# Mutations in a minibinder against a Bacteroidota glycosyl hydrolase 115 C-terminal domain-containing protein

A phenylalanine on a β-strand, flanked by small and charged side chains, marked the binding site on the target, a glycosyl hydrolase 115 C-terminal domain-containing protein from Bacteroidota. All structures and effects on binding below are a model's predictions, presumably sensible but not measured.

Target sequence: MFDDTILFEEKNGFVAVEAEHFYKQSKSQIRQWFRVSTAEVPSVDNYQDTEHSNNASNQSYIEILPDTRITHADKLVCGDNFSDKPGVLGIVHYQVKINSSGRYYVWVRAFSTGSEDNGIHVGINNTWPLHGQKMQWCEGKNKWTWASKQRTKEVHCGVPNEIYLDFETAGIHDIQFSMREDGFEFDKFILTKDINYSPM

Starting minibinder, 73 residues: MREIEVVFDGKTKRAIETGNGISPEELNLSSFVSFIEIDGKKYAAWLEKIDDEKDPSKAKYEITETPQELKDD

Folding the sequences together gives this model.
Amino acid sequence: MFDDTILFEEKNGFVAVEAEHFYKQSKSQIRQWFRVSTAEVPSVDNYQDTEHSNNASNQSYIEILPDTRITHADKLVCGDNFSDKPGVLGIVHYQVKINSSGRYYVWVRAFSTGSEDNGIHVGINNTWPLHGQKMQWCEGKNKWTWASKQRTKEVHCGVPNEIYLDFETAGIHDIQFSMREDGFEFDKFILTKDINYSPM
Amino acid sequence: MREIEVVFDGKTKRAIETGNGISPEELNLSSFVSFIEIDGKKYAAWLEKIDDEKDPSKAKYEITETPQELKDD
């Protein structure tokens, strides 16, 4: 039960959401999203990540934990520390009111330290459309970095402007993010109809 | 509509706030999106409160991400 669910409202083709304001999470039995701030560090056994709250918006962010694949040498275990399929592990949910239907490009601000914590999926209303899958970072390691790029077999670092959600109707929608790689650090996201916009 | 003081690229500017995506007072937020006008141009902007002023009409804000200019109404 959630009595104080935050509803984020789109205006003029733009809405932005701090990641820590999810109203619920689901599929969290194996990996769970934790809120991290300078005052509140997750109490997860063997937590070894350096918290990065000082440069996150509102000095807080969320991280999908435990983080068990830190380098390429660590074993990749699908369905445990990695999910190539969206909507399988670690889902956070946001309520967003869309007034102007159409295509919204998704920008996410994230902190990655390598190639093992730099991917996430986005979906809508319990669906996981193709252009919400495999959002990818390659550049900007060890700092908070915006991306809106989709990993493909041909372009591992991601094709720009290929992460988007299509809203066929106005109204309240459930925007969802699910784990691709454990240890992903997620500050905030933007939905915008303007393909030429970049928050960078 | 209210007049607010914003900092962008280290420069202080006078802006007219015409709306926001969420009320900072209702949710006690120091960082939020607002719709502002600077020098006759309209923007969606991510604002962060940068002082300890409790009166929102006197508070000072920083634009912390590249704002989106709203050219198509």
């Amino acid at each position: 039960m959630f009595d104080d669910t935050i509803l984020f409202e789109e205006k003029n083709g733009f809405v932005a959401v701090e990641a820590e304001h999810f109203y619920k999470q689901s599929k969290s039995q194996i990996r769970q999203w934790f809120r991290v701030s300078t005052a509140e560090v997750p109490s997860v056994d063997n937590y070894q990540d350096t918290e990065h709250s000082n440069n996150a918006s509102n000095q807080s962010y969320i991280e999908i934990l435990p983080d068990t694949r830190i380098t390429h040498a660590d074993k990749l275990v699908c369905g445990d520390n990695f999910s190539d399929k969206p909507g399988v592990l670690g889902i956070v949910h946001y309520q967003v009111k869309i007034n102007s239907s159409g295509r919204y490009y998704v920008w996410v601000r994230a902190f990655s330290t390598g190639s093992e914590d730099n991917g996430i999926h986005v979906g809508i209303n319990n669906t996981w459309p193709l252009h919400g899958q495999k959002m990818q970072w390659c550049e900007g390691k060890n700092k908070w970095t915006w991306a809106s790029k989709q990993r493909t077999k041909e372009v591992h670092c991601g094709v720009p402007n290929e992460i988007y959600l299509d809203f066929e109707t106005a109204g309240i929608h459930d925007i969802q993010f699910s784990m691709r790689e454990d240890g992903f650090e997620f500050d905030k996201f933007i939905l915008t109809k303007d393909i030429n916009y970049s928050p960078m | 509509m209210r007049e607010i003081e914003v900092v962008f690229d280290g420069k202080t500017k006078r802006a007219i706030e015409t709306g926001n995506g969420i009320s900072p007072e209702e949710l006690n937020l120091s960082s939020f999106v607002s719709f502002i006008e600077i020098d006759g141009k309209k923007y969606a902007a991510w604002l962060e409160k940068i002082d300890d002023e409790k009166d929102p009409s006197k508070a000072k804000y920083e634009i912390t991400e590249t704002p989106q200019e709203l050219k198509d109404d």

That phenylalanine, target Phe14, initially met binder Val33, Ala44 and Gln68. Binder Trp46 lay across the neighbouring strand surface, while binder Glu65 and Thr66 reached target Lys188 and Pro199, respectively. Each design introduced binder mutations into the current lead and was compared with it.

## Trp46Val/Thr66Trp

Trp46Val/Thr66Trp ranked far worse than the starting design, and no reliable complex was predicted. Trp46 had covered target Ala16, Glu18 and Lys188, and Thr66 had hydrogen-bonded to the backbone of target Pro199 and Met200. Valine probably left a gap, while tryptophan lacked threonine's hydroxyl.

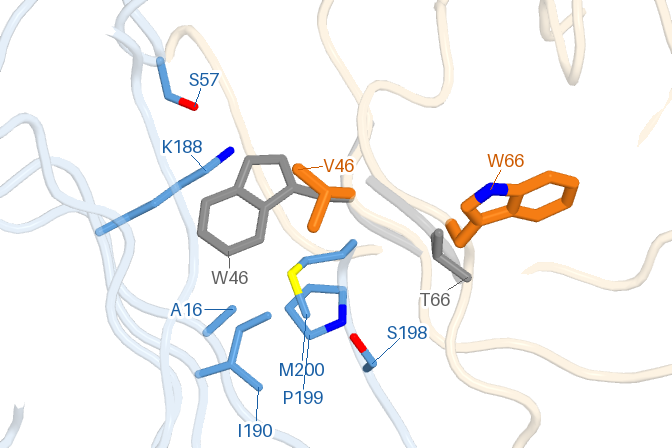
Trp46Val/Thr66Trp is overlaid on the earlier pose, with old side chains gray, new ones orange and target residues, including Ala16, Lys188 and Pro199, blue. Each close-up shows one of several predicted models, with close polar atoms joined by dashes; the description keeps to bonds found in a majority of the models.

## Ser31Val/Ala44Arg

By the model, Ser31Val/Ala44Arg was much less likely to bind. Its placement was uncertain. Valine could not keep the serine's hydrogen bond to target Glu18, and arginine may have been too long for the space alanine occupied against target Phe14.

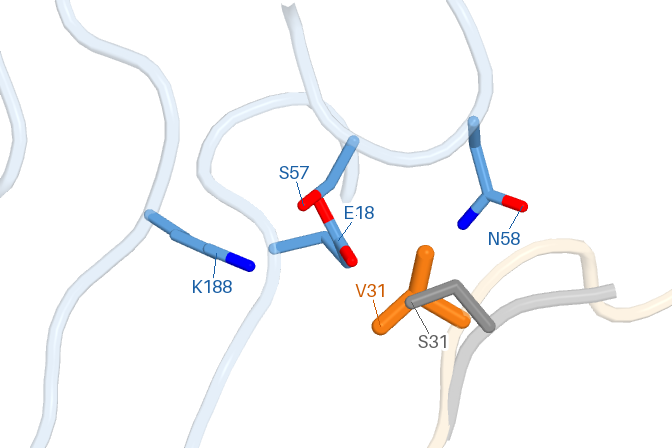
Ser31Val is overlaid on the earlier pose near target Glu18, Ser57 and Asn58.

## Gly21Tyr/Pro67Ile

Gly21Tyr/Pro67Ile ranked far below the current lead. The original loop residues had only grazed target Glu9 and Tyr197, so lost contacts hardly explained why the binder could no longer be placed reliably. Crowding by tyrosine or altered loop shape was possible.

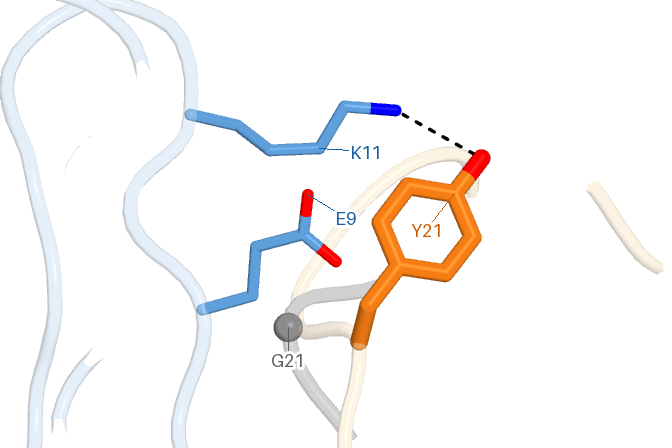
Gly21Tyr is shown beside target Glu9 and Lys11.

## Leu27Phe/Ala44Gly

Leu27Phe/Ala44Gly ranked far better and became the current lead. Phenylalanine, like leucine, rested against target Ile6, perhaps offering it a broader nonpolar face. Packing around target Phe14 shifted: Gly44 scarcely reached it and binder Val33 lost it, while binder Phe35 and Leu70 gained it. Binder Ile22 also met target His21. Neither mutation could be credited alone.

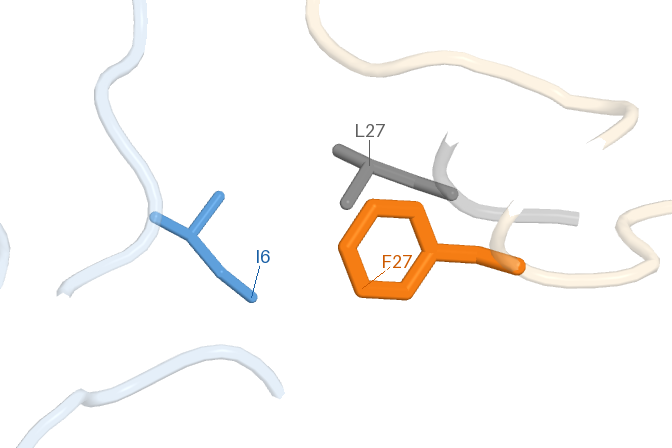
Leu27Phe is shown with target Ile6.

## Lys71Gln/Asp73Leu

With Lys71Gln/Asp73Leu, predicted binding became much less likely. Both positions had only brushed target Asn12; now Gln71 hydrogen-bonded to it through the backbone and Leu73 lay against it. Elsewhere, binder Ser31 gained a hydrogen bond to target Ser57, and binder Ile22 left target His21. These contacts did not explain the drop.

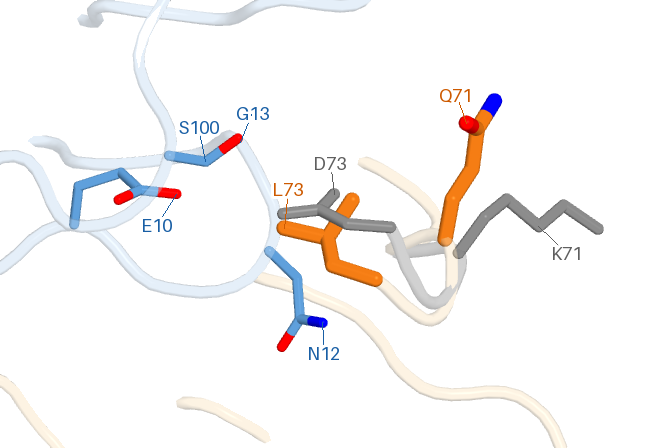
Lys71Gln/Asp73Leu appears near target Glu10, Asn12 and Gly13.

## Trp46Asp/Lys71Arg

The Trp46Asp/Lys71Arg design ranked far worse and gave no dependable binding mode. Aspartate removed the large ring covering target Ala16, Glu18 and Lys188, and would have put a negative charge near that glutamate. It seemed the likelier cause, since Lys71 had only skimmed target Asn12.

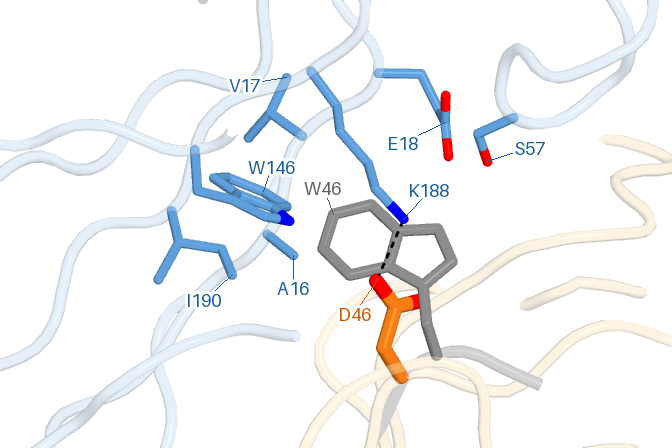
Trp46Asp is shown among target residues including Ala16, Glu18 and Lys188.

## Gly44Ala/Gln68Arg

The model rated Gly44Ala/Gln68Arg far less likely to bind, and left its position unresolved. Gln68 had lain against target Phe14 and Tyr197 while hydrogen-bonding to target Thr192, an arrangement that a longer, charged arginine might not reproduce. Alanine had already fitted at position 44 in the starting design.

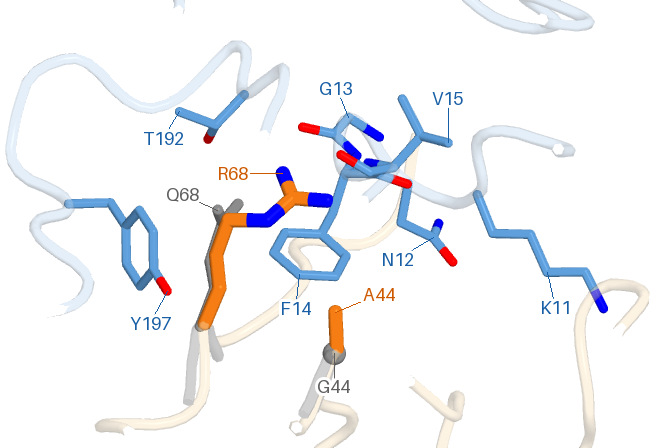
Gly44Ala/Gln68Arg is overlaid on the earlier pose near target Phe14, Thr192 and Tyr197.

## Gly21Asn/Gly44Ala

Gly21Asn/Gly44Ala ranked better and was carried forward. Where glycine had only brushed target Leu7 and Phe8, Asn21 paired its backbone with that of target Glu9, hydrogen-bonded to the backbone of target Glu9, Phe14 and Ala16, and lay against target Val15. A short amide, able to both donate and accept hydrogen bonds, plausibly suited this exposed main chain.

Binder Ala44 and Val33 regained target Phe14, and binder Asn20 and Ser31 added hydrogen bonds to target Lys11 and Ser57. Binder Ile22 and Leu70 lost their packing with target His21 and Phe14, respectively. The two mutations' contributions were not separated.

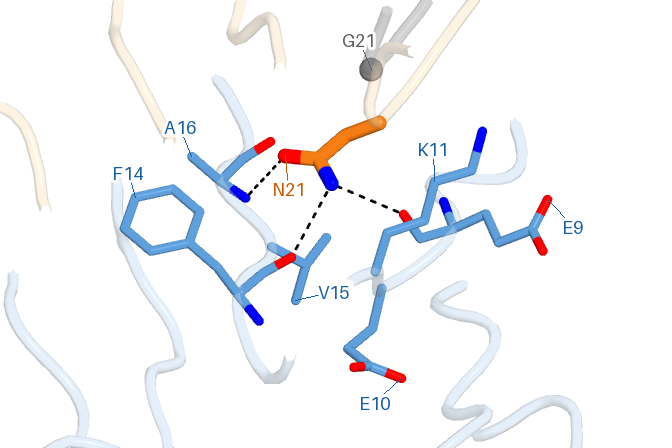
Gly21Asn is shown with target Glu9, Phe14, Val15 and Ala16.

## Glu65Val/Leu70Arg

A far worse ranking followed Glu65Val/Leu70Arg, with no trustworthy complex. Glu65 had formed salt bridges with target Arg109 and Lys188 and a hydrogen bond with target Trp146, none of which a valine side chain could supply. Arginine may also have disturbed the packing of Leu70 against target Asn12.

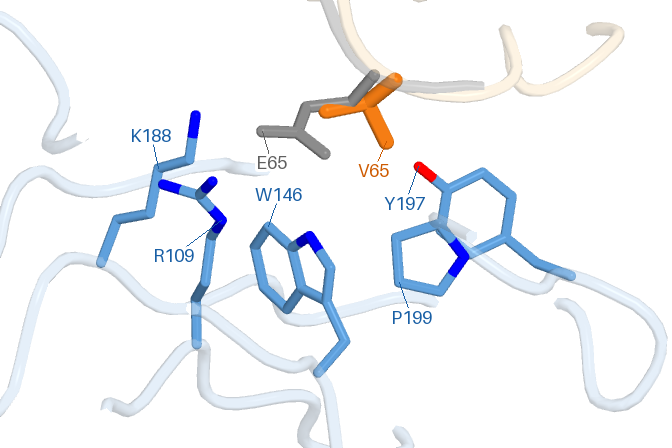
Glu65Val appears beside target Arg109, Trp146 and Lys188.

## Asn21Pro/Phe35Tyr

Asn21Pro/Phe35Tyr was much less likely to bind, by the model. Proline, lacking both a backbone NH and a polar side chain, lost the asparagine's hydrogen bonds and made only glancing contact. Tyr35 stayed against target Lys11 and bonded to the backbone of target Glu9, but it left target Phe14, as did binder Val33. The new bond apparently did not compensate.

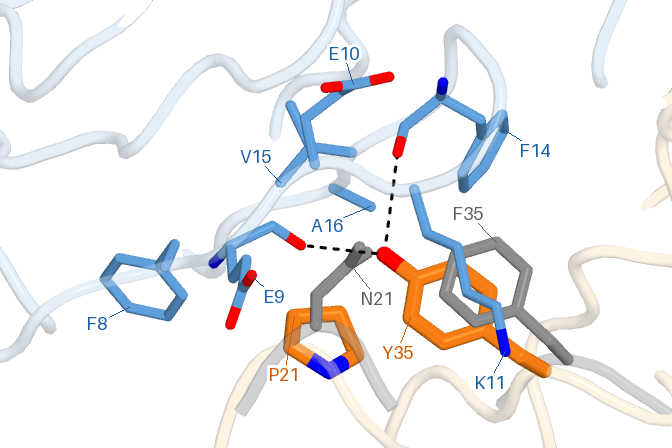
Asn21Pro/Phe35Tyr is shown near target Glu9, Lys11 and Phe14.

## Phe27Lys/Thr66Tyr

Phe27Lys/Thr66Tyr ranked much worse than the current lead. Lysine gave up the nonpolar contact with target Ile6 and scarcely reached target Thr5. Tyr66 kept its main-chain bonds to target Tyr197 and Pro199, but lost threonine's packing and its side-chain bonds to target Pro199 and Met200. Binder Phe35 and Gln68 also lost contact with target Phe14 and Asp194, respectively. Either mutation could have been responsible.

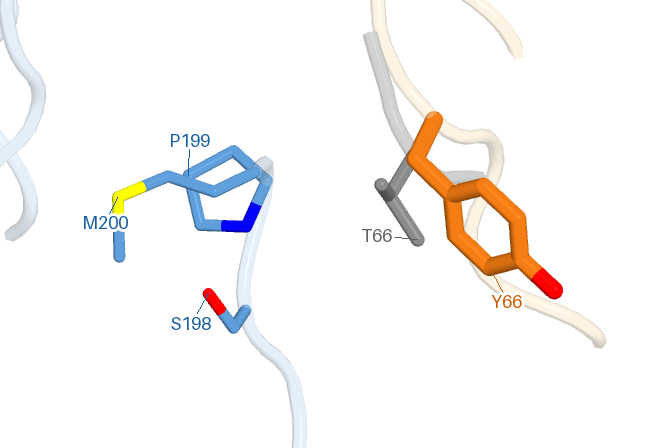
Thr66Tyr is shown with target Ser198, Pro199 and Met200.

## Asn21Phe/Phe27Tyr

Binding was predicted to be far less likely for Asn21Phe/Phe27Tyr, which had no settled position on the target. A phenyl ring could not replace the asparagine's bonds to the target backbone, and tyrosine would have added a polar hydroxyl near nonpolar target Ile6.

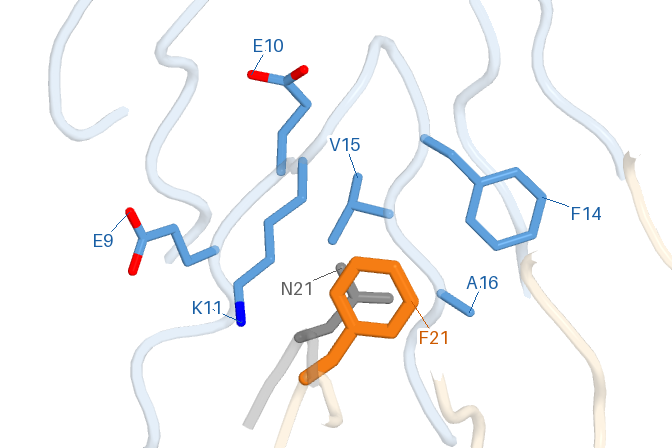
Asn21Phe appears near target Glu9, Phe14 and Ala16.

## Asn20Thr/Glu26Gln

Asn20Thr/Glu26Gln was more likely to bind, by the model, and became the current lead. Position 20 kept its backbone hydrogen bond to target Lys11, and position 26 had no consistent target contact before or after, so contacts did not explain the gain. Threonine's preference for strands, or reduced negative charge, may have helped.

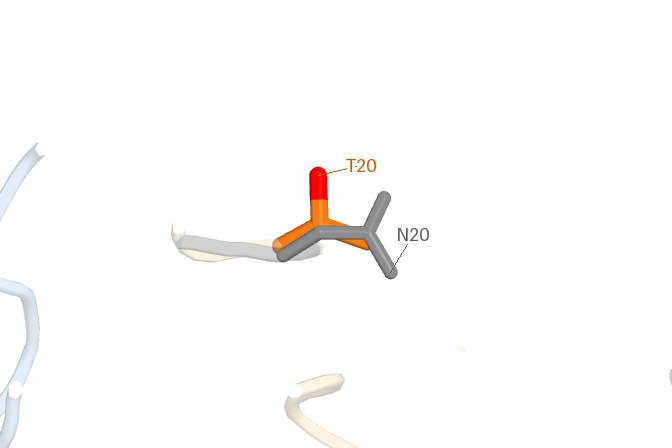
Asn20Thr is shown with no target residue close enough to draw.

## Asn21Arg/Ser30His

Asn21Arg/Ser30His ranked far worse and could not be positioned with confidence. Arginine can donate hydrogen bonds, but was probably too long to meet the target backbone as asparagine had. Histidine may also have disrupted the serine's hydrogen bond to target Asn58.

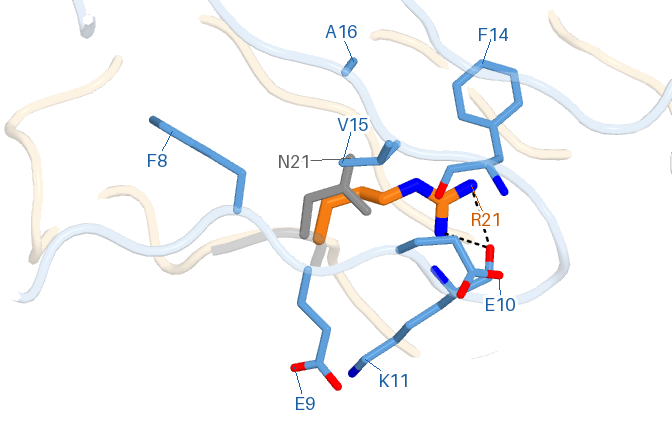
Asn21Arg is shown beside target Glu9, Phe14 and Val15.

## Asn21Trp/Ile22Phe

For Asn21Trp/Ile22Phe, the computed likelihood of binding fell sharply, and the complex was poorly defined. Asn21 had fitted against the target main chain, and Ile22 against target Ile6 and Phe8. Adjacent aromatic residues may have overcrowded this loop while removing the asparagine's bonds.

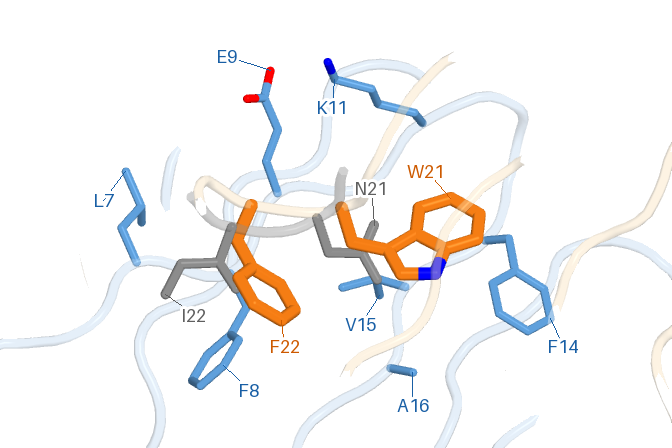
Asn21Trp/Ile22Phe appears with target Phe8, Glu9 and Phe14.

## Val33Tyr/Gln68Pro

Val33Tyr/Gln68Pro ranked far below the current lead, without a reliable bound structure. Tyrosine was perhaps too large for the valine's place against target Phe14 and Ala16. Proline removed the amide that had bonded to target Thr192 and may have bent the binder loop.

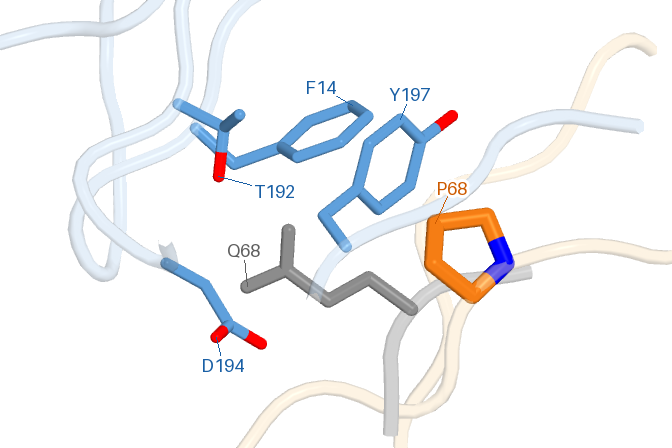
Gln68Pro is shown near target Phe14, Thr192, Asp194 and Tyr197.

## The best design and what the predictions favor

The best design carried Asn20Thr/Gly21Asn/Glu26Gln/Leu27Phe, with position 44 back at alanine. It ranked far better than the start, and its interface was predicted with confidence.

Final sequence: MREIEVVFDGKTKRAIETGTNISPEQFNLSSFVSFIEIDGKKYAAWLEKIDDEKDPSKAKYEITETPQELKDD

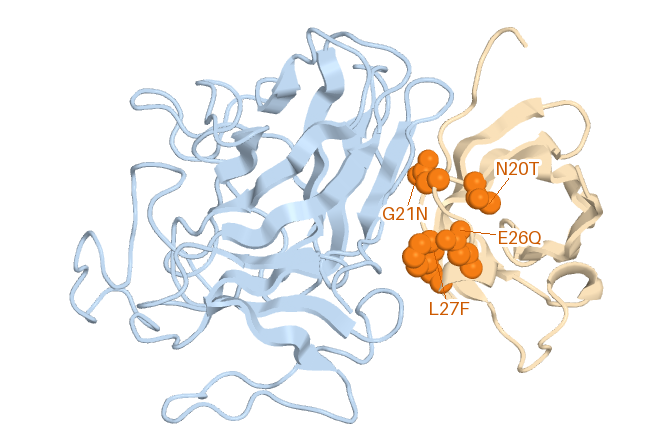
The whole final complex shows the target in pale blue, the binder in pale orange and side chains differing from the start as orange spheres.

Because mutations came in pairs, preferences at single positions remain inferences. The predictions favor a nonpolar binder centre: compact Val33 and Ala44 with aromatic Phe35 around target Phe14, and broad Trp46 over target Ala16, Glu18 and Lys188. Hydrophobic binder Ile22 and Phe27 extend this cover to target Ile6.

Around that centre, they favor closely fitted polar groups on the binder: a short amide at 21 for the backbone of target Glu9, Phe14 and Ala16; serines at 30 and 31 for target Asn58, Glu18 and Ser57; a carboxylate at 65 for target Arg109, Trp146 and Lys188; threonine at 66 for the backbone of target Pro199 and Met200; and glutamine at 68 for target Thr192.

They disfavor binders with bulky residues or proline at 21, small or acidic residues at 46, large ones at 33, 44 or 66, lysine at 27, valine at 31 or 65, and arginine or proline at 68. Extra contacts between the binder's tail and target Asn12 brought no predicted benefit.